The target is tyrosine--tRNA ligase from Planctomycetia.

Target sequence: MSPILVGLDGHRRMGKSLDNYIAIADSPFEMVKKFMQLPDDCMKMYFDLLTDVPEEEVESLMNGHAKQCKQRLAASVIAEYHSIEDAAGAIERWEREIGGGGRPQDIPEVVVAAADLQDGHLPAAQLLKLTNLCNSTSEARRAISQGGAYFGEDKQRFDSHDTPVEVTDGLMLWVGKKRFCRVTIQNN

Starting minibinder sequence: GFEIEITIDDDGDIVLTFSFEDEDGRLEVIFYVEGGDTIVQIAYFNPDGSLRIFLELEYDPNETENVLRLYRRVVRYFIRRELEEQRQ

Predicted starting complex, target first:
């Protein structure tokens, strides 16, 4: 028995009344709002249909935080049709105006004293040690060289263990799939 | 299974539809032109026929390269799904 389907013609003509309507001409902020409302369980399909993000990276994103996965999808699409700067600005605005009401307790916070930074930076391996994501700089160097450490909302890999990383308030850090934190900068 | 269909809708517009159906549901990706704009709709239906996902992309007439890039991704996706279904 086949399910009863709404005709495709109806969906084409009524697409703008649906919550998931996204136009390329929408502002980057409107696009972020709509992408953040997409169901979690179809993220792989969206990445595969809408982006050129490699399959391995998509799997990594989907195993991470759902909110950040959707932000990466939105950023990829917005950067393609607008710009990288527009994507970053729209996501930042969304966090400030809409997403900032989310509960932070799902992400461990680590306080980093500004005095421990070198002009606001730290080498990647030292940063992973300082935040206790690794027990030693040797462990941190191995994690980075093996591609198992990431930073930022895009989960970018570090270039090398001695790459200076700008440590800003809210910076996300990852080692593997189970160790992660968000940095809070303390000036005292 | 994977199907490609070209139809003419009630308004006389040519509609290109990619579809794939399995036990998890039915995915349809539809391309058509309306008022000079290219409209691409992605619709995913649950097995009971209810709409689970609907996403629409609209391209100005001068965005042909962007439409072709999306078209290539859609073709890649459907071929990949067909090949995965055949691996048992």
């Amino acid at each position: 028995m086949s399910p009863i389907l709404v005709g495709l013609d109806g969906h084409r003509r009524m697409g703008k009344s649906l919550d998931n309507y996204i136009a390329i001409a929408d502002s980057p902020f409107e696009m972020v709002k709509k992408f953040m409302q997409l169901p979690d369980d179809c993220m792989k399909m969206y990445f595969d249909l809408l982006t050129d993000v490699p399959e391995e990276e998509v799997e990594s994103l989907m195993n991470g935080h759902a909110k950040q996965c959707k932000q990466r999808l939105a950023a990829s699409v917005i950067a393609e049709y607008h710009s990288i700067e527009d994507a970053a600005g729209a996501i930042e605005r969304w966090e400030r105006e809409i997403g900032g009401g989310g509960r932070p307790q799902d992400i461990p916070e680590v306080v980093v004293a500004a005095a421990d930074l070198q002009d606001g930076h730290l080498p990647a391996a030292q940063l992973l040690k300082l935040t206790n994501l690794c027990n030693s700089t040797s462990e941190a160097r191995r994690a980075i060289s093996q591609g198992g450490a990431y930073f930022g909302e895009d989960k970018q890999r570090f270039d090398s263990h001695d790459t200076p990383v700008e440590v800003t308030d809210g910076l996300m850090l990852w080692v593997g799939k189970k160790r992660f934190c968000r940095v809070t900068i303390q000036n005292n | 299974g994977f199907e490609i269909e070209i139809t003419i809708d009630d308004d006389g517009d040519i509609v290109l539809t990619f579809s794939f159906e399995d036990e998890d549901g039915r995915l349809e990706v539809i391309f058509y032109v309306e008022g000079g704009d290219t409209i691409v709709q992605i619709a995913y239906f649950n097995p009971d026929g209810s709409l689970r996902i609907f996403l629409e992309l609209e391209y100005d007439p001068n965005e042909t390269e962007n439409v072709l890039r999306l078209y290539r991704r859609v073709v890649r996706y459907f071929i990949r799904r067909e090949l995965e279904e055949q691996r048992q």

All structures and binding outcomes here are computed predictions, and none has been checked by experiment.

## Mutant 1

Binder N66 rests against target Y81, while binder R73 lies along target L49, L50 and T51 and forms salt bridges with D52 and E80. What do N66W and R73N do together?

Result: Computed binding goes down, and the starting design remains the baseline. W66 meets target E80, N73 reaches only target L49, and the binder shifts. Losing the arginine's salt bridges is a likely cost, though the tryptophan may contribute.

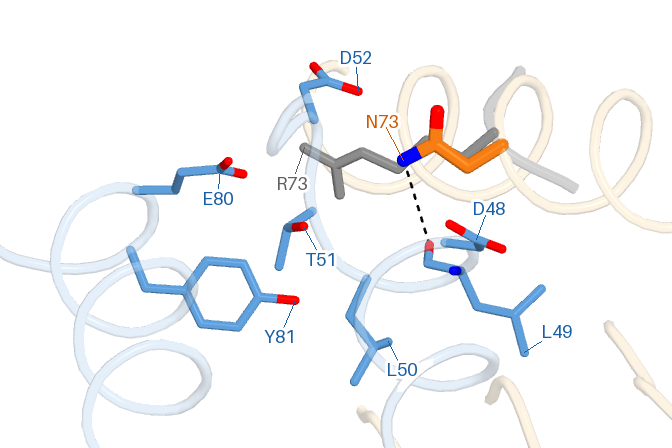
R73N, with the old side chain gray, the new one orange, and target D48 to D52, E80 and Y81 blue. Dashes in these pictures mark polar contacts in a single prediction; some don't hold up in repeat predictions, and the text doesn't count them.

## Mutant 2

E63, in a binder loop, only grazes target I24. How does E63M fare?

Result: It is predicted to be advantageous and becomes the baseline. M63 brushes target Y81, and binder R73 adds a hydrogen bond to the target T51 backbone, although the salt bridges to target R13 disappear. Methionine may suit these nonpolar surroundings better than a charge, but such light contact explains little.

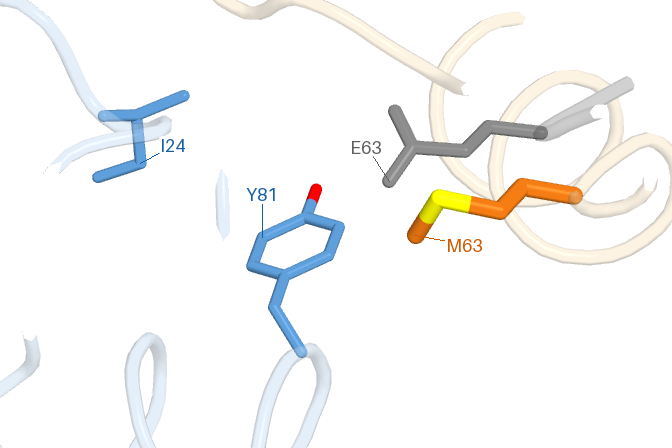
E63M beside target I24 and Y81.

## Mutant 3

L57, on the binder's fifth strand, lightly contacts target I24 and L50. Y77, on its helix, sits against target M45, D48 and L49. What follows from L57H with Y77F?

Result: The pair is predicted to be severely damaging and is discarded. No reliable bound arrangement emerges. A polar histidine may fit poorly among nonpolar side chains, but its effect cannot be separated from the loss of the tyrosine hydroxyl.

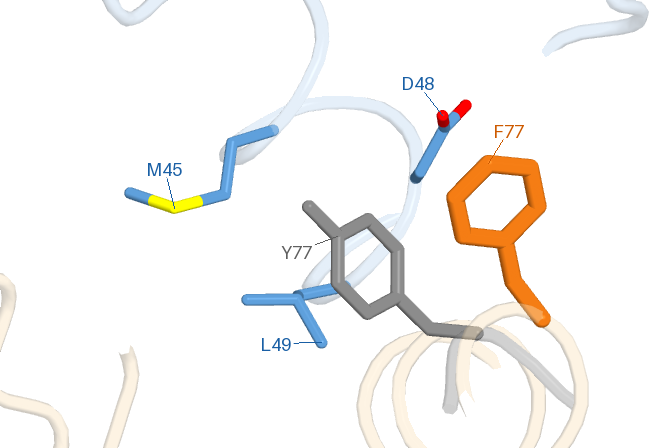
Y77F overlaid on the baseline pose, with target M45, D48 and L49.

## Mutant 4

T17, on the binder's second strand, has no lasting target contact, whereas binder R73 pairs with target D52 and E80. What happens with T17N and R73N?

Result: This mutant greatly underperforms in silico, so the baseline stands. N17 still has no partner. N73 touches target L49 and hydrogen-bonds to D52 and the T51 backbone, but cannot form salt bridges. Neutral hydrogen bonds seem a poor replacement, although T17N could also disturb the fold.

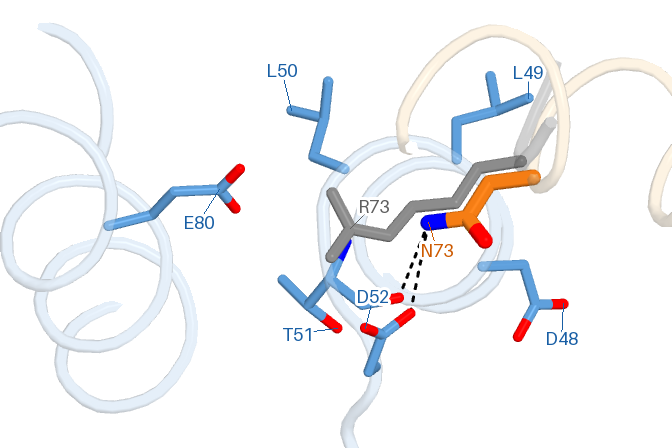
R73N among target D48 to D52 and E80.

## Mutant 5

L70, on the binder helix, makes only glancing contact with target L49 and L50. What does L70Q do?

Result: It is computed to be highly unfavorable and is dropped. The binder can no longer be placed with confidence. Leucine probably helps maintain a water-excluding patch, or the helix's own packing, in a way that polar glutamine cannot.

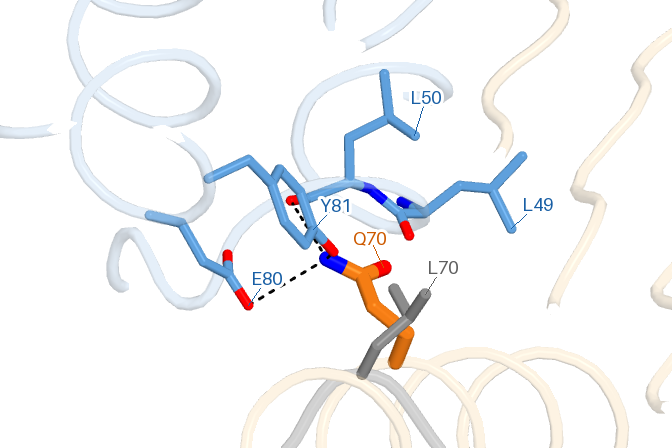
L70Q near target L49, L50, E80 and Y81.

## Mutant 6

Binder loop residue L51 skims target M14, and binder L57 skims target I24 and L50. How do L51F and L57R compare with the baseline?

Result: Computed binding goes down sharply, and neither is kept. There is no dependable complex to inspect. A charge at position 57 is a plausible culprit, echoing the histidine in mutant 3, but neither substitution there is tested alone.

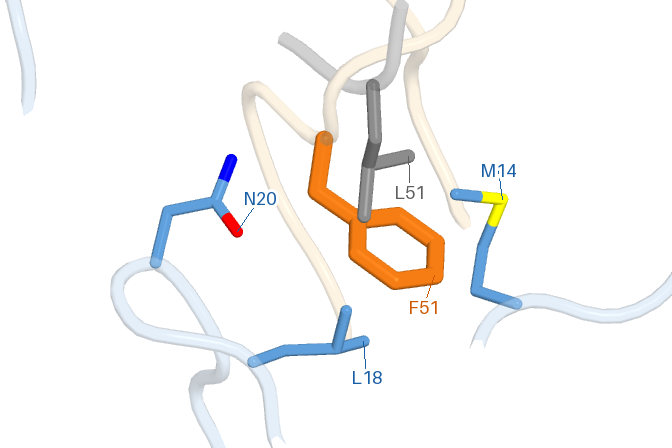
L51F overlaid on the baseline pose, with target M14, L18 and N20.

## Mutant 7

Besides its salt bridges, binder R73 lies along target L49 to T51 and hydrogen-bonds to the backbone there. What is the effect of R73Y alone?

Result: It is predicted to be strongly deleterious, and arginine stays. No convincing binding mode is found. An aromatic ring presumably cannot reproduce the flexible stalk and positive tip that suit leucines flanked by acidic residues.

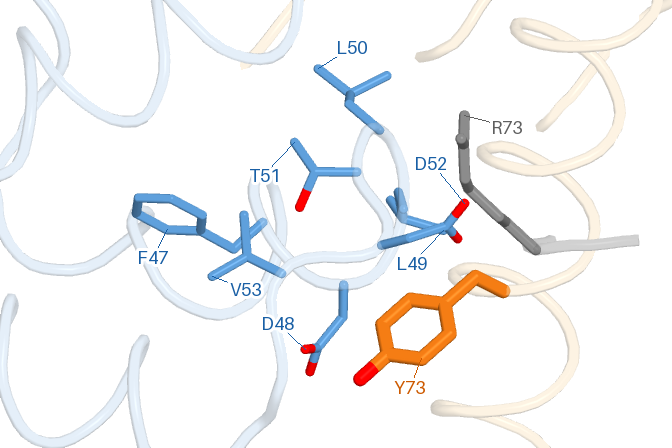
R73Y overlaid on the baseline pose, with target F47 to V53.

## Mutant 8

L55, on the binder's fifth strand, nestles against target I22 and Y46. How does L55Y turn out?

Result: The substitution is predicted to be very damaging and is rejected. The binder's placement becomes uncertain, perhaps because tyrosine is too bulky or too polar for this niche.

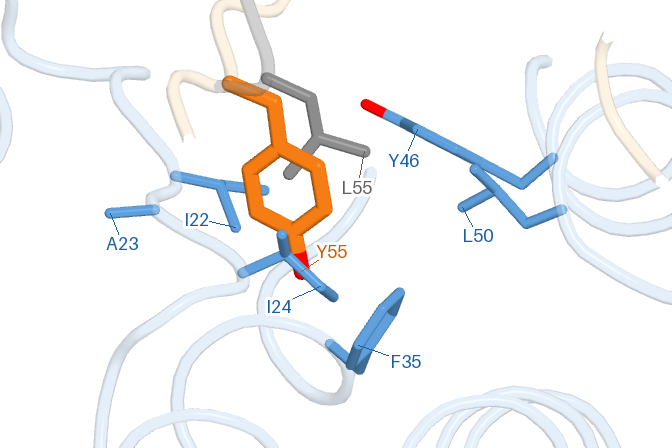
L55Y overlaid on the baseline pose, with target I22 to I24, F35, Y46 and L50.

## Mutant 9

Binder Y59, on the fifth strand, touches and hydrogen-bonds to target Y81, and binder R73 bridges target D52 and E80. What comes of Y59L with R73M?

Result: The mutant underperforms in silico by a wide margin and is set aside, with no trustworthy pose. Both replacements offer nonpolar surface without the original polar groups, suggesting that packing alone is insufficient at one or both sites.

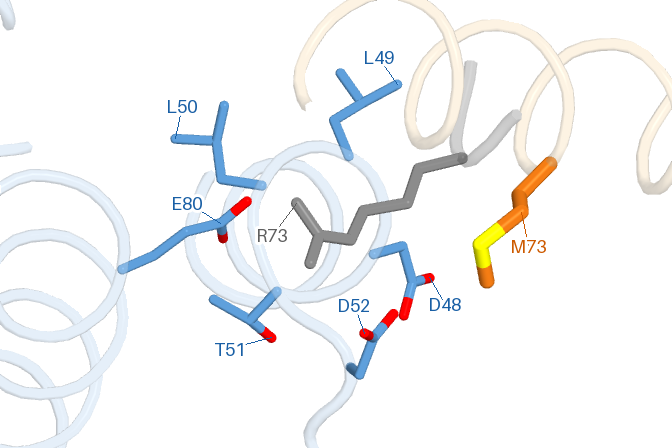
R73M overlaid on the baseline pose, with target D48 to D52 and E80.

## Mutant 10

E28, on the binder's third strand, has no consistent target partner. What does E28Q change?

Result: It is predicted to be neutral, and the baseline is retained. Q28 grazes target P3, I4 and V6, while hydrogen bonds to the backbone of target I22 and T51 are lost elsewhere. The charge here appears to matter little.

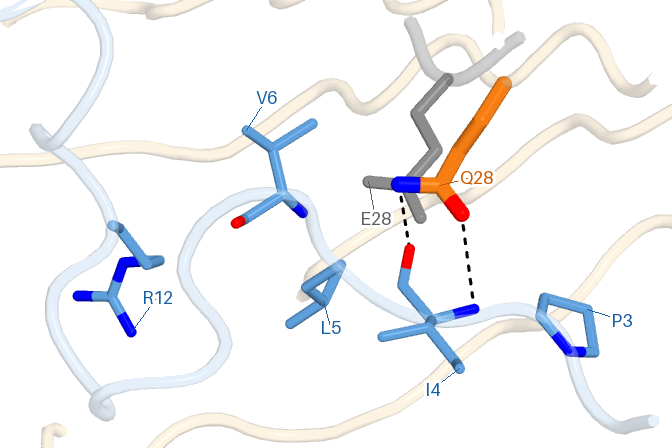
E28Q with target P3 to V6 and R12.

## Mutant 11

In the baseline, F54 on the binder's fifth strand contacts target L5 and L18, and N66 on its helix contacts target Y81. Where do F54E and N66A lead?

Result: Computed binding goes up, and both join E63M in the baseline. E54 touches and hydrogen-bonds to target H11, and A66 still meets target Y81. The binder shifts, bringing its M63 against target A25. The gain could reflect the new hydrogen bond, alanine's preference for helices, or the altered fit.

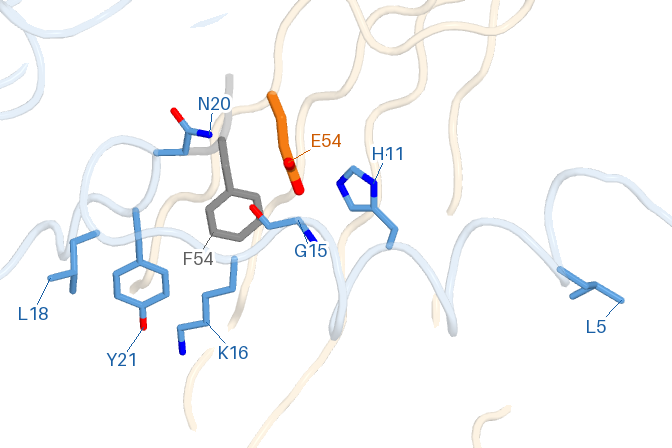
F54E with target L5, H11, L18 and their neighbors.

## Mutant 12

On the fifth strand, binder I53 lies against target C42, M45 and Y46, and binder E54 engages target H11. What if I53V is combined with the reversal E54F?

Result: The pair is predicted to be tolerated, with no real gain, and is not adopted. V53 keeps target C42 and Y46, while F54 finds target M14. This suggests that the hydrogen bond to target H11 is dispensable, unless the substitutions offset each other.

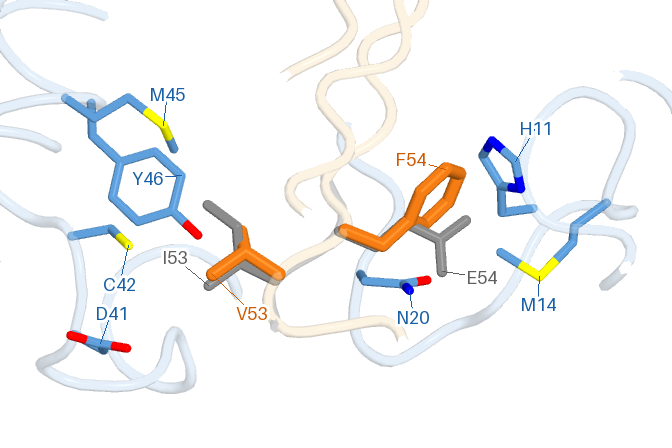
I53V and E54F with target H11, M14, N20, D41, C42, M45 and Y46.

## Mutant 13

Y44, on the binder's fourth strand, touches target C42. E56, on its fifth, lies against target Y21 and pairs backbone to backbone with N20 and I22. How do Y44T and E56M perform?

Result: Together they are predicted to be beneficial and enter the baseline. The pose shifts, with T44 meeting target M45. M56 keeps its predecessor's contacts and adds target P3. Methionine plausibly suits the proline and tyrosine rings better than glutamate, though the smaller threonine may also help the binder settle.

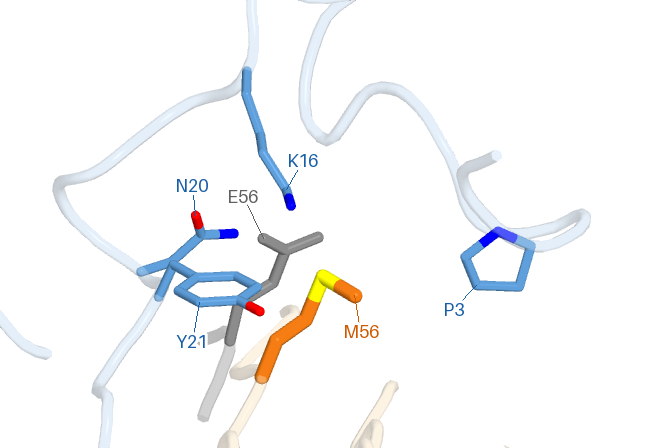
E56M with target P3, K16, N20 and Y21.

## Mutant 14

On the fifth strand, binder R52 just reaches target C42, and binder L55 now contacts target N20, I22 and Y46. What do R52Y and L55A bring?

Result: They are computed to be strongly unfavorable and are left behind. Y52 touches and hydrogen-bonds to target D41, but A55 retains only target Y46. Although R52Y may share the blame, alanine probably underfills the niche that tyrosine seemed to crowd.

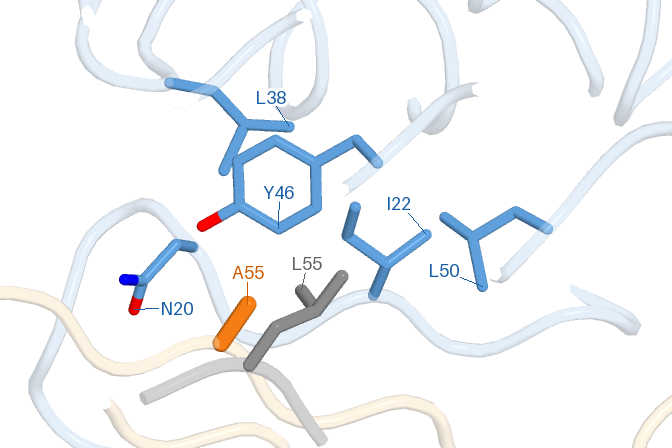
L55A with target N20, I22, L38, Y46 and L50.

## Mutant 15

Binder I39, on the fourth strand, has marginal contact with target Y21, as binder R52 does with target C42. What about I39L with R52H?

Result: Computed binding is essentially unchanged, so the baseline holds. L39 stays at the fringe, and H52 hydrogen-bonds to target D41. A bond at the rim may earn little because water competes for the same groups.

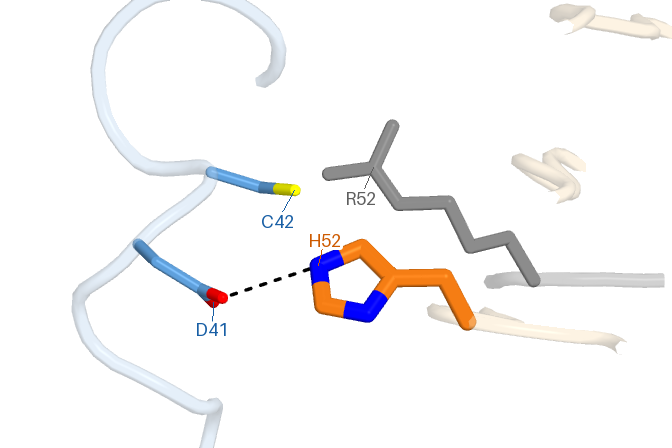
R52H beside target D41 and C42.

## Mutant 16

Binder E28 lacks a stable target contact, and binder R52 only brushes target C42. What is the outcome of E28M and R52N?

Result: The pair is predicted to be neutral and is not carried forward. Neither new side chain engages the target consistently, which fits a peripheral role for both positions.

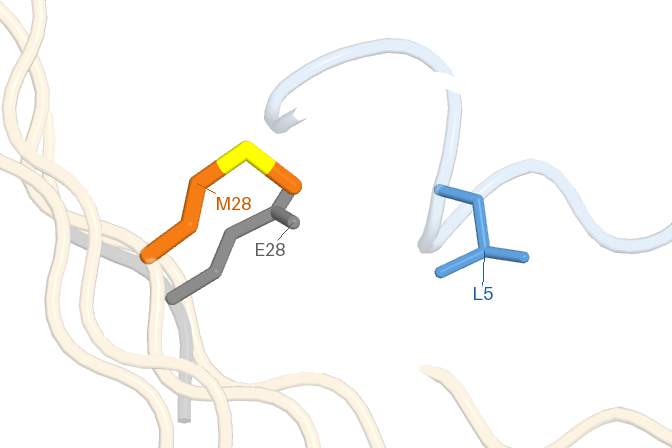
E28M with target L5.

## The final design

The best design is mutant 13, carrying Y44T, F54E, E56M, E63M and N66A. It far outperforms the starting design in silico, and its interface is predicted with confidence.

Final sequence: GFEIEITIDDDGDIVLTFSFEDEDGRLEVIFYVEGGDTIVQIATFNPDGSLRIELMLEYDPNMTEAVLRLYRRVVRYFIRRELEEQRQ

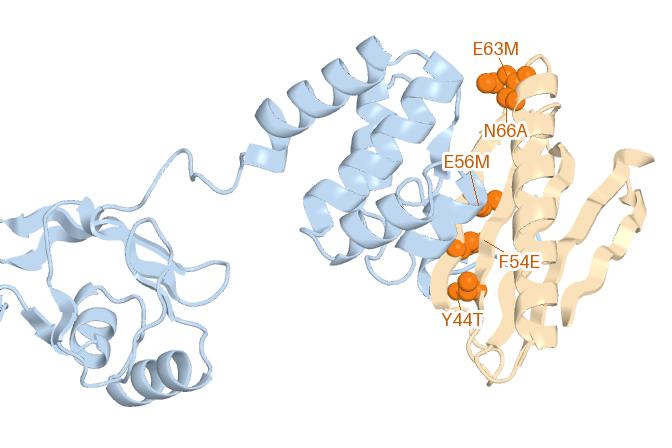
The final complex, with the target pale blue, the binder pale orange, and side chains that differ from the start as orange spheres.

## What this target wants

The predictions favor a binder strand whose positions 56 and 58 pair with the backbone of target N20, I22 and I24. Along it, they favor a medium-sized nonpolar side chain, leucine, at 55 against target I22 and Y46. The best model also places binder M56 over target P3 and Y21, and binder Y59 against target I24 and Y81. In the following loop, methionine is preferred to glutamate at 63.

On the helix, the predictions favor arginine at 73, spanning target L49 to T51 and pairing with D52 and E80. Binder L70 and Y77 cover the nonpolar patch of target M45, L49 and L50. Binder T44, E54, M56 and A66 are supported only as members of pairs, while positions 28 and 39 appear permissive, as does 52 for histidine or asparagine.

The predictions argue against replacing binder R73, making 55 much larger or smaller, or putting polar side chains at 70 and probably 57, even where the existing contact looks slight.